What a Minibinder Needs on the Surface of a Sugar Epimerase

The surface this binder covers is a patch of strands bordered by loops, where hydrophobic side chains lie among acidic and basic ones. It belongs to dTDP-4-dehydrorhamnose 3,5-epimerase from Bacillota. The binder is a helical, 90-residue minibinder that meets it mainly through helices 2 and 3.

Target: MPGFEFQELGLKDAYFISNFYAGDNRGGFTKTFEKDMYKEAGIDFSLHETFASTSMKNVIRGLHFQMRNPQAKLVSVIAGAVWDVIVDIRPDSPTYKQWMAEVLSADNHKSFYVPRGFAHGFLSLEDNTVMLYQCDGKYDKETDTGIMFNDPDIGIEWPIREQDAIHSQRDMLLMSIKEYEMK

Starting binder: QPLFFRLSASDILSMSSSSRREAFRRLAAFYIRLFRKRSENGGDGDDSDEDRREIILLARAASDVDNPAVYEAAIAAFEELKARRKARLQ

Co-folded model of the target and the binder:
Amino acid sequence: MPGFEFQELGLKDAYFISNFYAGDNRGGFTKTFEKDMYKEAGIDFSLHETFASTSMKNVIRGLHFQMRNPQAKLVSVIAGAVWDVIVDIRPDSPTYKQWMAEVLSADNHKSFYVPRGFAHGFLSLEDNTVMLYQCDGKYDKETDTGIMFNDPDIGIEWPIREQDAIHSQRDMLLMSIKEYEMK
Amino acid sequence: QPLFFRLSASDILSMSSSSRREAFRRLAAFYIRLFRKRSENGGDGDDSDEDRREIILLARAASDVDNPAVYEAAIAAFEELKARRKARLQ
Repeated sequence: MPGFEFQELGLKDAYFISNFYAGDNRGGFTKTFEKDMYKEAGIDFSLHETFASTSMKNVIRGLHFQMRNPQAKLVSVIAGAVWDVIVDIRPDSPTYKQWMAEVLSADNHKSFYVPRGFAHGFLSLEDNTVMLYQCDGKYDKETDTGIMFNDPDIGIEWPIREQDAIHSQRDMLLMSIKEYEMK
Repeated sequence: QPLFFRLSASDILSMSSSSRREAFRRLAAFYIRLFRKRSENGGDGDDSDEDRREIILLARAASDVDNPAVYEAAIAAFEELKARRKARLQ
């Protein structure tokens, strides 16, 4: 079907999205955002910035969020593939500390809508994976922070041995969910 | 687990899209837990890379349930994971 499909898969306010895709033997088109379709689904998204990351295979990034002035994000993959993870970190949410993961790839034309108050991370499944971020809300370096990818109280079951994952130095020094809760 | 082994490849193929998604999600989660537990207990070997590749195929299918090429690859991966696990238990 030529359109967007929005699946709310159990974490409140988050959506797994099947994008519009049209293709033939030359290639194809993927739409990752259309304002009226998103608003009809209940997502009032105002784009403030867009950026892309490139990651080698086995890189884990995250789990990231802004402590104040949180962003909502639409994350898509335009080359390669990720195992993409979102975690509800809103303390009053019925799904607080619960996580969900989906594979996003250039080939499956899927996106995650990550609401404000979620932490986001991913495991890169292929070399030279390009993730596109479309963000609602300003980047605020002062409050840009995160929670450890392997926090035992969240319990994310990454499909990789921890010793094989590649992290930045910053991501190895992020706080625990228990430290987050003390704020 | 006994209930897990009731899910044959033909059962998966006969399911609705939503049921197929849940089946692949559960299969992926099960084999991820086994994979991580084996790694922690020193069960590493060349088969670990193959197991991981096949687990990722299950995860891909859980996220793309209406693509026949994807779920057919996942069914083949499931059969290989199942056979290799059975061989390890002998």

Every structure and binding outcome here is computed, and none is measured. A script chooses the swaps, and each trial is built on and compared with the running best. Swaps are always in the binder.

Trial 1. What does Ala59Phe do on helix 3? Prediction: affinity stays about the same. Alanine only grazes the target's Trp83 and Val103, while the phenylalanine ring rests against Trp83 and Pro159. Elsewhere, the binder's Asp64 gains a salt bridge to target Lys110, and its Ile32 loses touch with target Glu157. The extra hydrophobic contact brings no net gain, and the starting design remains the running best.

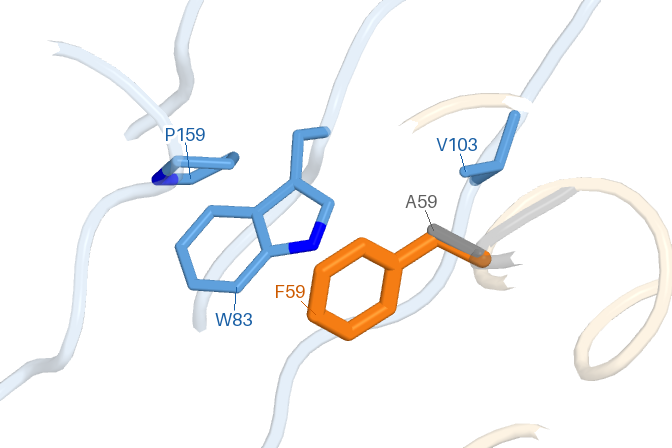
Ala59Phe beside target Trp83, Val103 and Pro159, with the old side chain in gray, the new one in orange and target residues in blue. Each close-up shows one of several predicted models, with close polar atoms joined by dashes; only those that persist from model to model count as bonds in the text.

Trial 2. How does Phe5Glu fare in the loop near the binder's N-terminus? Prediction: the swap is expected to enhance affinity. Neither side chain makes lasting contact with the target, so the interface does not explain the gain. Perhaps a charged residue suits this loop better than an oily ring. Glu5 joins the running best.

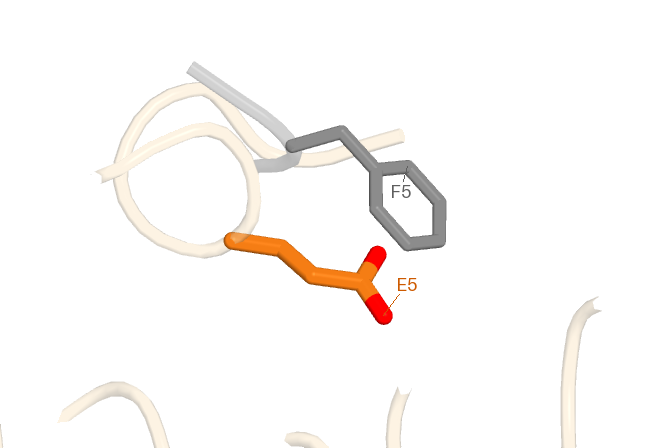
Phe5Glu, with no target residue near enough to be drawn.

Trial 3. What happens with Ala59Phe once Glu5 is in place? Prediction: little change in affinity. The ring again settles on the target's Trp83 and Pro159, and the binder's Ile32 again parts from target Glu157. The swap is not kept.

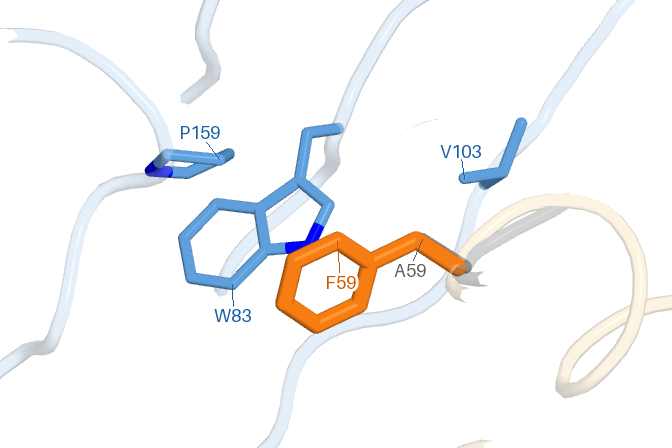
Ala59Phe with target Trp83, Val103 and Pro159.

Trial 4. What about Arg33Ser on helix 2? Prediction: a large drop in affinity is expected. Arginine lies against the target's Glu157 and forms a salt bridge with it, whereas serine, short and uncharged, hardly reaches it. The loss probably reflects the missing charge pair, the missing packing or both. Arg33 stays.

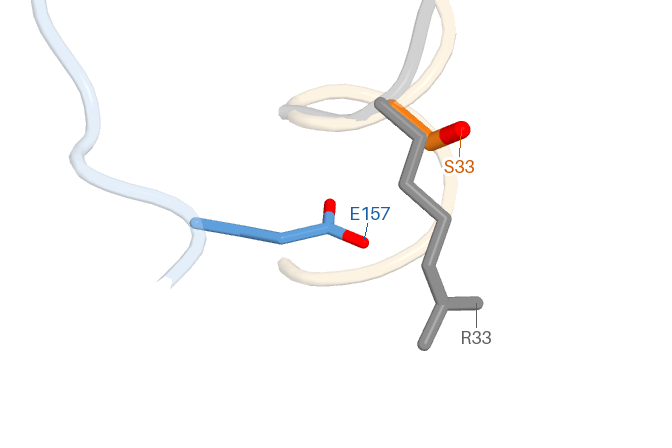
Arg33Ser next to target Glu157.

Trial 5. Does Phe35Tyr alter the picture on helix 2? Prediction: affinity is essentially unchanged. Both rings sit against the target's Ile160 and Arg161, so the added hydroxyl seems to be accommodated without disturbing that fit. The binder's Arg36 picks up a hydrogen bond to the backbone of target Ile160, to no evident benefit. Phe35 is retained.

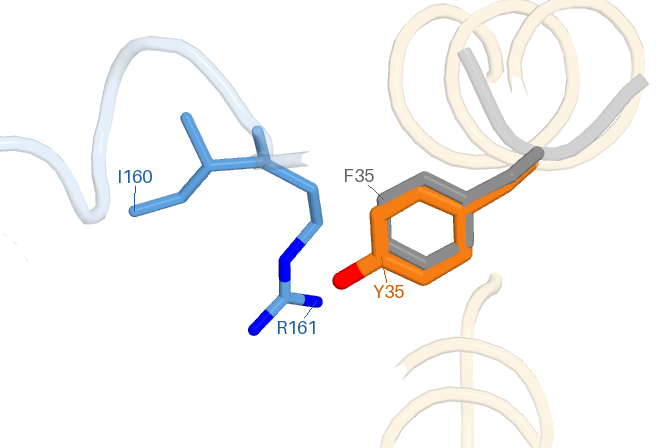
Phe35Tyr with target Ile160 and Arg161.

Trial 6. What comes of Ile32Asn, also on helix 2? Prediction: this is expected to reduce affinity sharply. Isoleucine nestles against the target's Glu157 and Pro159, and with asparagine the binder cannot be placed reliably, so there are no new contacts to read. A polar amide is probably a poor partner for proline's hydrocarbon ring, and asparagine also tends to weaken helices. Ile32 stays.

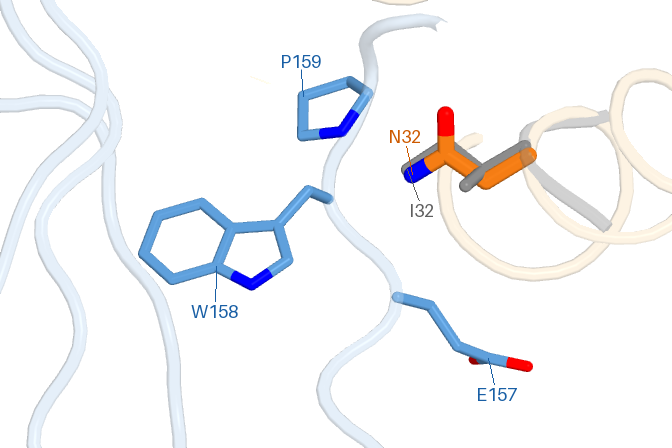
Ile32Asn, overlaid on the earlier design's pose, with target Glu157, Trp158 and Pro159.

Trial 7. How do Arg36His, Gly43Ala and Ser48Leu perform together? Prediction: the trio is expected to enhance affinity. On helix 2, His36 preserves arginine's hydrogen bond to the backbone of target Trp158 but gives up its packing against Glu157. Loop position 43 has no stable target contact either way, and Leu48 on helix 3 only brushes target Arg161, as serine does. The binder's Asp49 also comes near the like-charged target Asp164. These contacts offer no clear reason for the gain, and no single swap can take the credit. All three enter the running best.

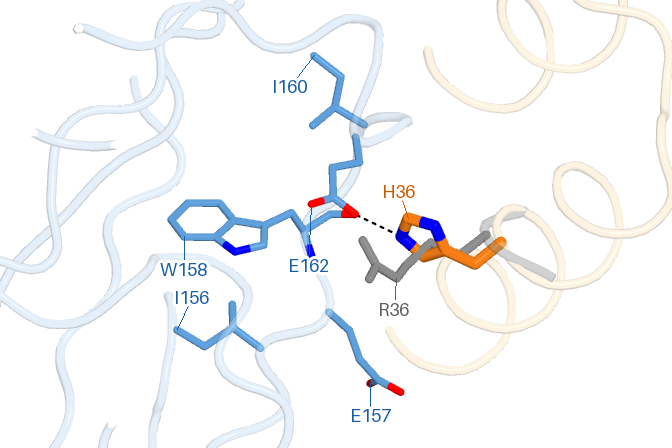
Arg36His among target Ile156, Glu157, Trp158, Ile160 and Glu162.

Trial 8. What is the effect of Arg52His on helix 3? Prediction: expect reduced affinity. Despite sitting near the target's positive Lys57, arginine hydrogen-bonds to Asn58 and the Pro159 backbone and leans on Ile160. Histidine holds only the backbone bond, probably because it lacks arginine's reach. The binder's Ser63 also slips off target Phe16. Arg52 stays.

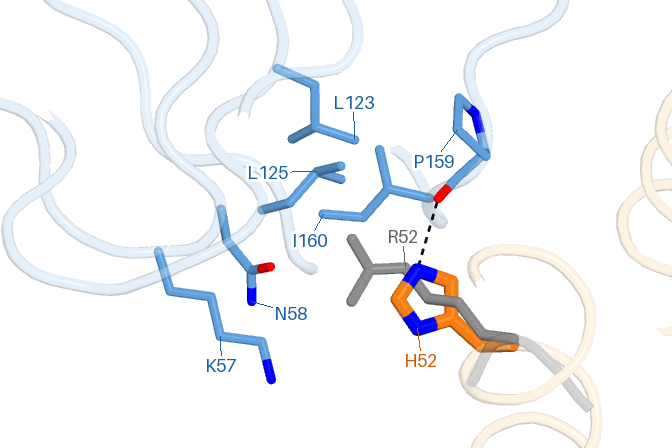
Arg52His with target Lys57, Asn58, Pro159 and Ile160.

Trial 9. How does Ala59Phe behave alongside His36, Ala43 and Leu48? Prediction: no appreciable shift in affinity. Once more the ring meets the target's Trp83 and Pro159 while the binder's Ile32 loses target Glu157. The binder's Arg52 also moves out of range of the like charge on target Lys57. Gains and losses may cancel, and Ala59 remains.

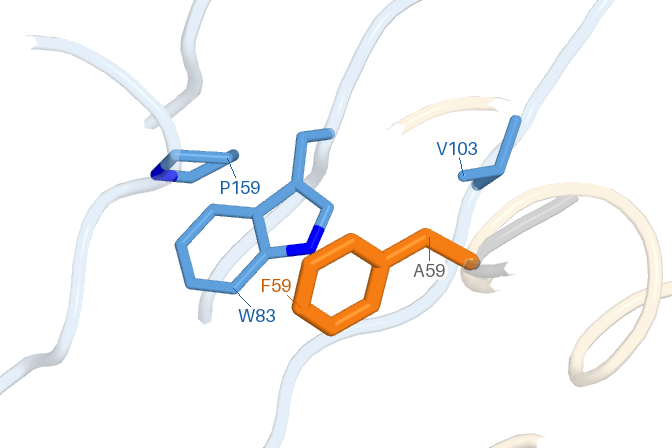
Ala59Phe near target Trp83, Val103 and Pro159.

Trial 10. And Phe35Tyr in this same background? Prediction: affinity holds level. Tyrosine keeps the packing against the target's Ile160 and Arg161 and adds a hydrogen bond to the Arg161 backbone. Such a bond may simply replace one with water, leaving little profit. The swap is set aside.

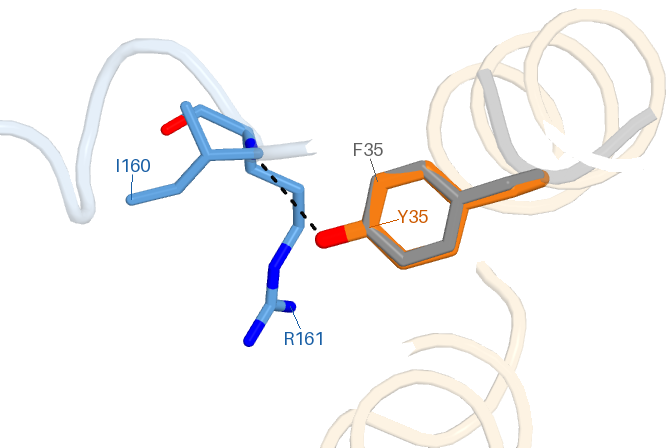
Phe35Tyr against target Ile160 and Arg161.

Trial 11. What if Phe35Tyr, Arg52His and Ala59Phe are combined? Prediction: together they are expected to reduce affinity greatly. No dependable binding position emerges. Arg52His is the likeliest contributor, as the only one that hurts alone, but this loss is larger. All three positions can contact the target's Pro159 to Arg161 stretch, so the changes may compound there. None is kept.

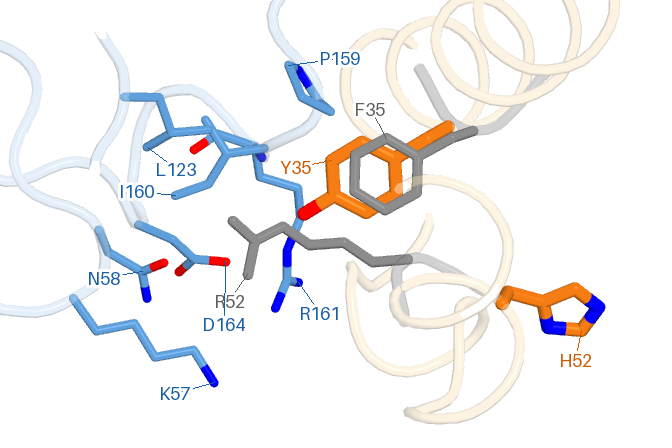
Arg52His and Phe35Tyr, overlaid on the earlier design's pose, with target Asn58, Pro159, Ile160 and Arg161.

Trial 12. Where does Ile56Ala on helix 3 lead? Prediction: affinity is expected to fall. Isoleucine presses against the target's Leu125, while alanine makes no persistent target contact. Losing that hydrophobic pairing is the likely cause, even though the binder's Arg52 is no longer close to the positive target Lys57. Ile56 stays.

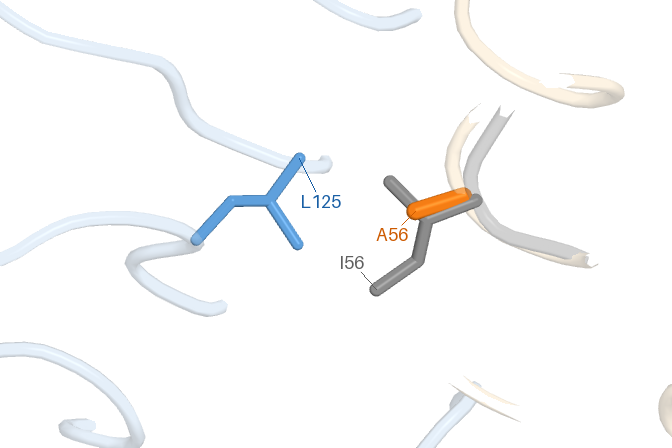
Ile56Ala opposite target Leu125.

Trial 13. What do Glu22Ala, Phe35Tyr and Arg53Glu do as a set? Prediction: affinity comes out about even. Position 22 on helix 2 stays clear of the target, and Tyr35 repeats its packing and its backbone bond to target Arg161. On helix 3, Glu53 forms a salt bridge with target Lys57, where arginine has no steady partner, and the binder's Arg25 pairs with target Glu102. Water may screen these charges enough to limit their value. The running best is unchanged.

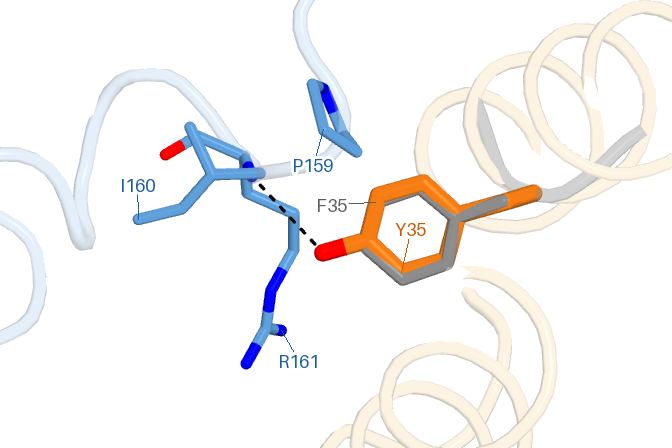
Phe35Tyr with target Pro159, Ile160 and Arg161.

Trial 14. How about Arg33Gln, Leu48Tyr and Ser63Val? Prediction: a steep reduction in affinity is expected. This variant has no trustworthy pose, so only the old contacts offer clues. Glutamine lacks the charge that Arg33 offers target Glu157, echoing the serine trial, while Leu48 only skims target Arg161. Ser63, on helix 3, fits against the target's Phe16 and Val103 and hydrogen-bonds to Glu102 and the Val103 backbone, and valine has no hydroxyl to offer. The blame cannot be apportioned, and all three are dropped.

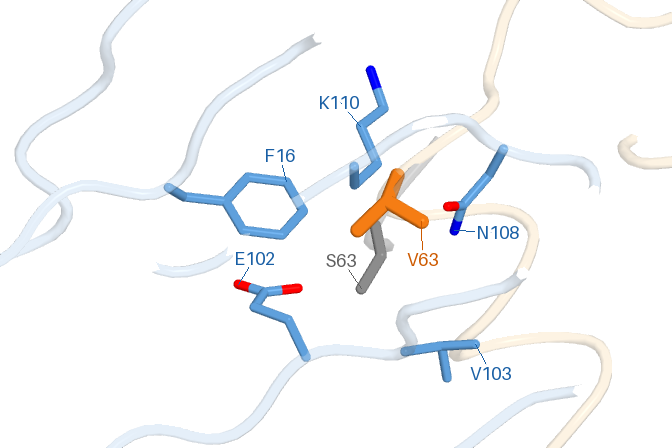
Ser63Val with target Phe16, Glu102 and Val103.

Trial 15. What follows from Phe35Tyr, Gly45Glu and Arg52His? Prediction: the combination is expected to reduce affinity. On helix 3, Glu45 makes a salt bridge with target Arg161, which glycine scarcely meets. The binder's Ser39 gains a hydrogen bond to that same arginine, and its Asp49 moves away from target Asp164. Yet His52 again retains only the bond to the target's Pro159 backbone, and neither it nor Tyr35 rests on Ile160. The additions apparently fail to offset the loss of Arg52, and the set is discarded.

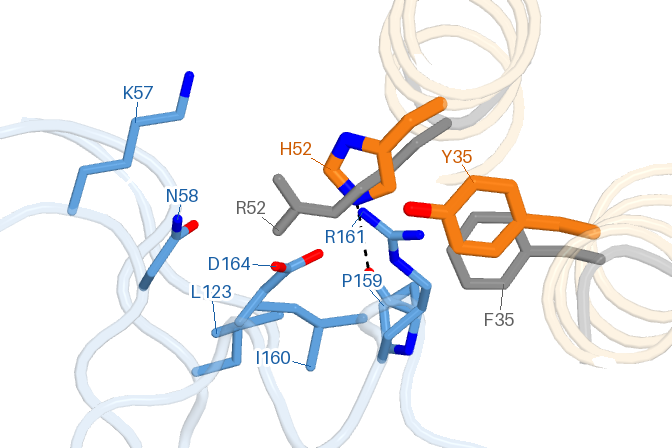
Arg52His and Phe35Tyr with target Asn58, Pro159, Ile160 and Arg161.

Trial 16. What is the result of Phe35Tyr, Glu72Gln and Arg85His? Prediction: much the same affinity as before. Tyr35 sits against the target's Ile160 and Arg161 and bonds to the Arg161 backbone. Positions 72 and 85, on helix 4, have no regular target contact before or after. These swaps are not adopted.

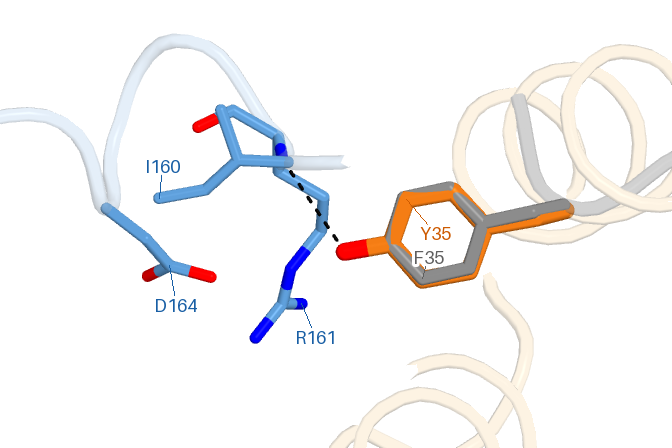
Phe35Tyr beside target Ile160, Arg161 and Asp164.

The best design overall comes from trial 7 and carries Phe5Glu, Arg36His, Gly43Ala and Ser48Leu. Its interface is modelled with confidence, and its predicted affinity is far higher than that of the starting binder.

Final binder: QPLFERLSASDILSMSSSSRREAFRRLAAFYIRLFHKRSENGADGDDLDEDRREIILLARAASDVDNPAVYEAAIAAFEELKARRKARLQ

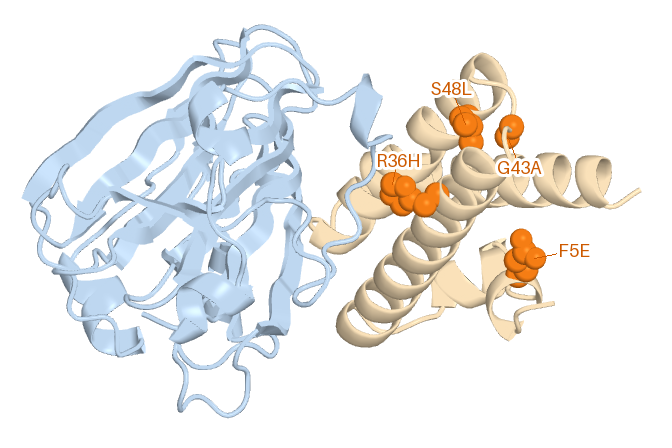
The final complex, with the target in pale blue, the binder in pale orange and side chains that differ from the start as orange spheres.

So what does this target want? On helix 2, the predictions favor a binder that grips the target's loop from Glu157 to Arg161. That means a hydrophobic side chain at 32 against Pro159, a long positive one at 33 for Glu157, and either phenylalanine or tyrosine at 35 over Ile160 and Arg161. Histidine at 36 serves as a hydrogen-bond partner for the Trp158 backbone.

On helix 3, they favor arginine at 52, reaching the target's Asn58, Pro159 and Ile160, and a sizeable hydrophobic residue at 56 against Leu125. Serine at 63 looks worth keeping, though it is never changed alone. The binder's Arg21, Asp49, Arg60 and Asp64 form modelled salt bridges with the target's Glu102, Arg161, Glu126 and Lys110, respectively, but their importance is untested.

The swaps to avoid, going by the predictions, put a polar residue at 32, a short neutral one at 33, histidine at 52 or alanine at 56. Extra bulk at 59 and added polar contacts bring no clear reward. The favored designs keep the central contacts intact and change mostly peripheral positions, including a glutamate at 5, for reasons the contacts leave open.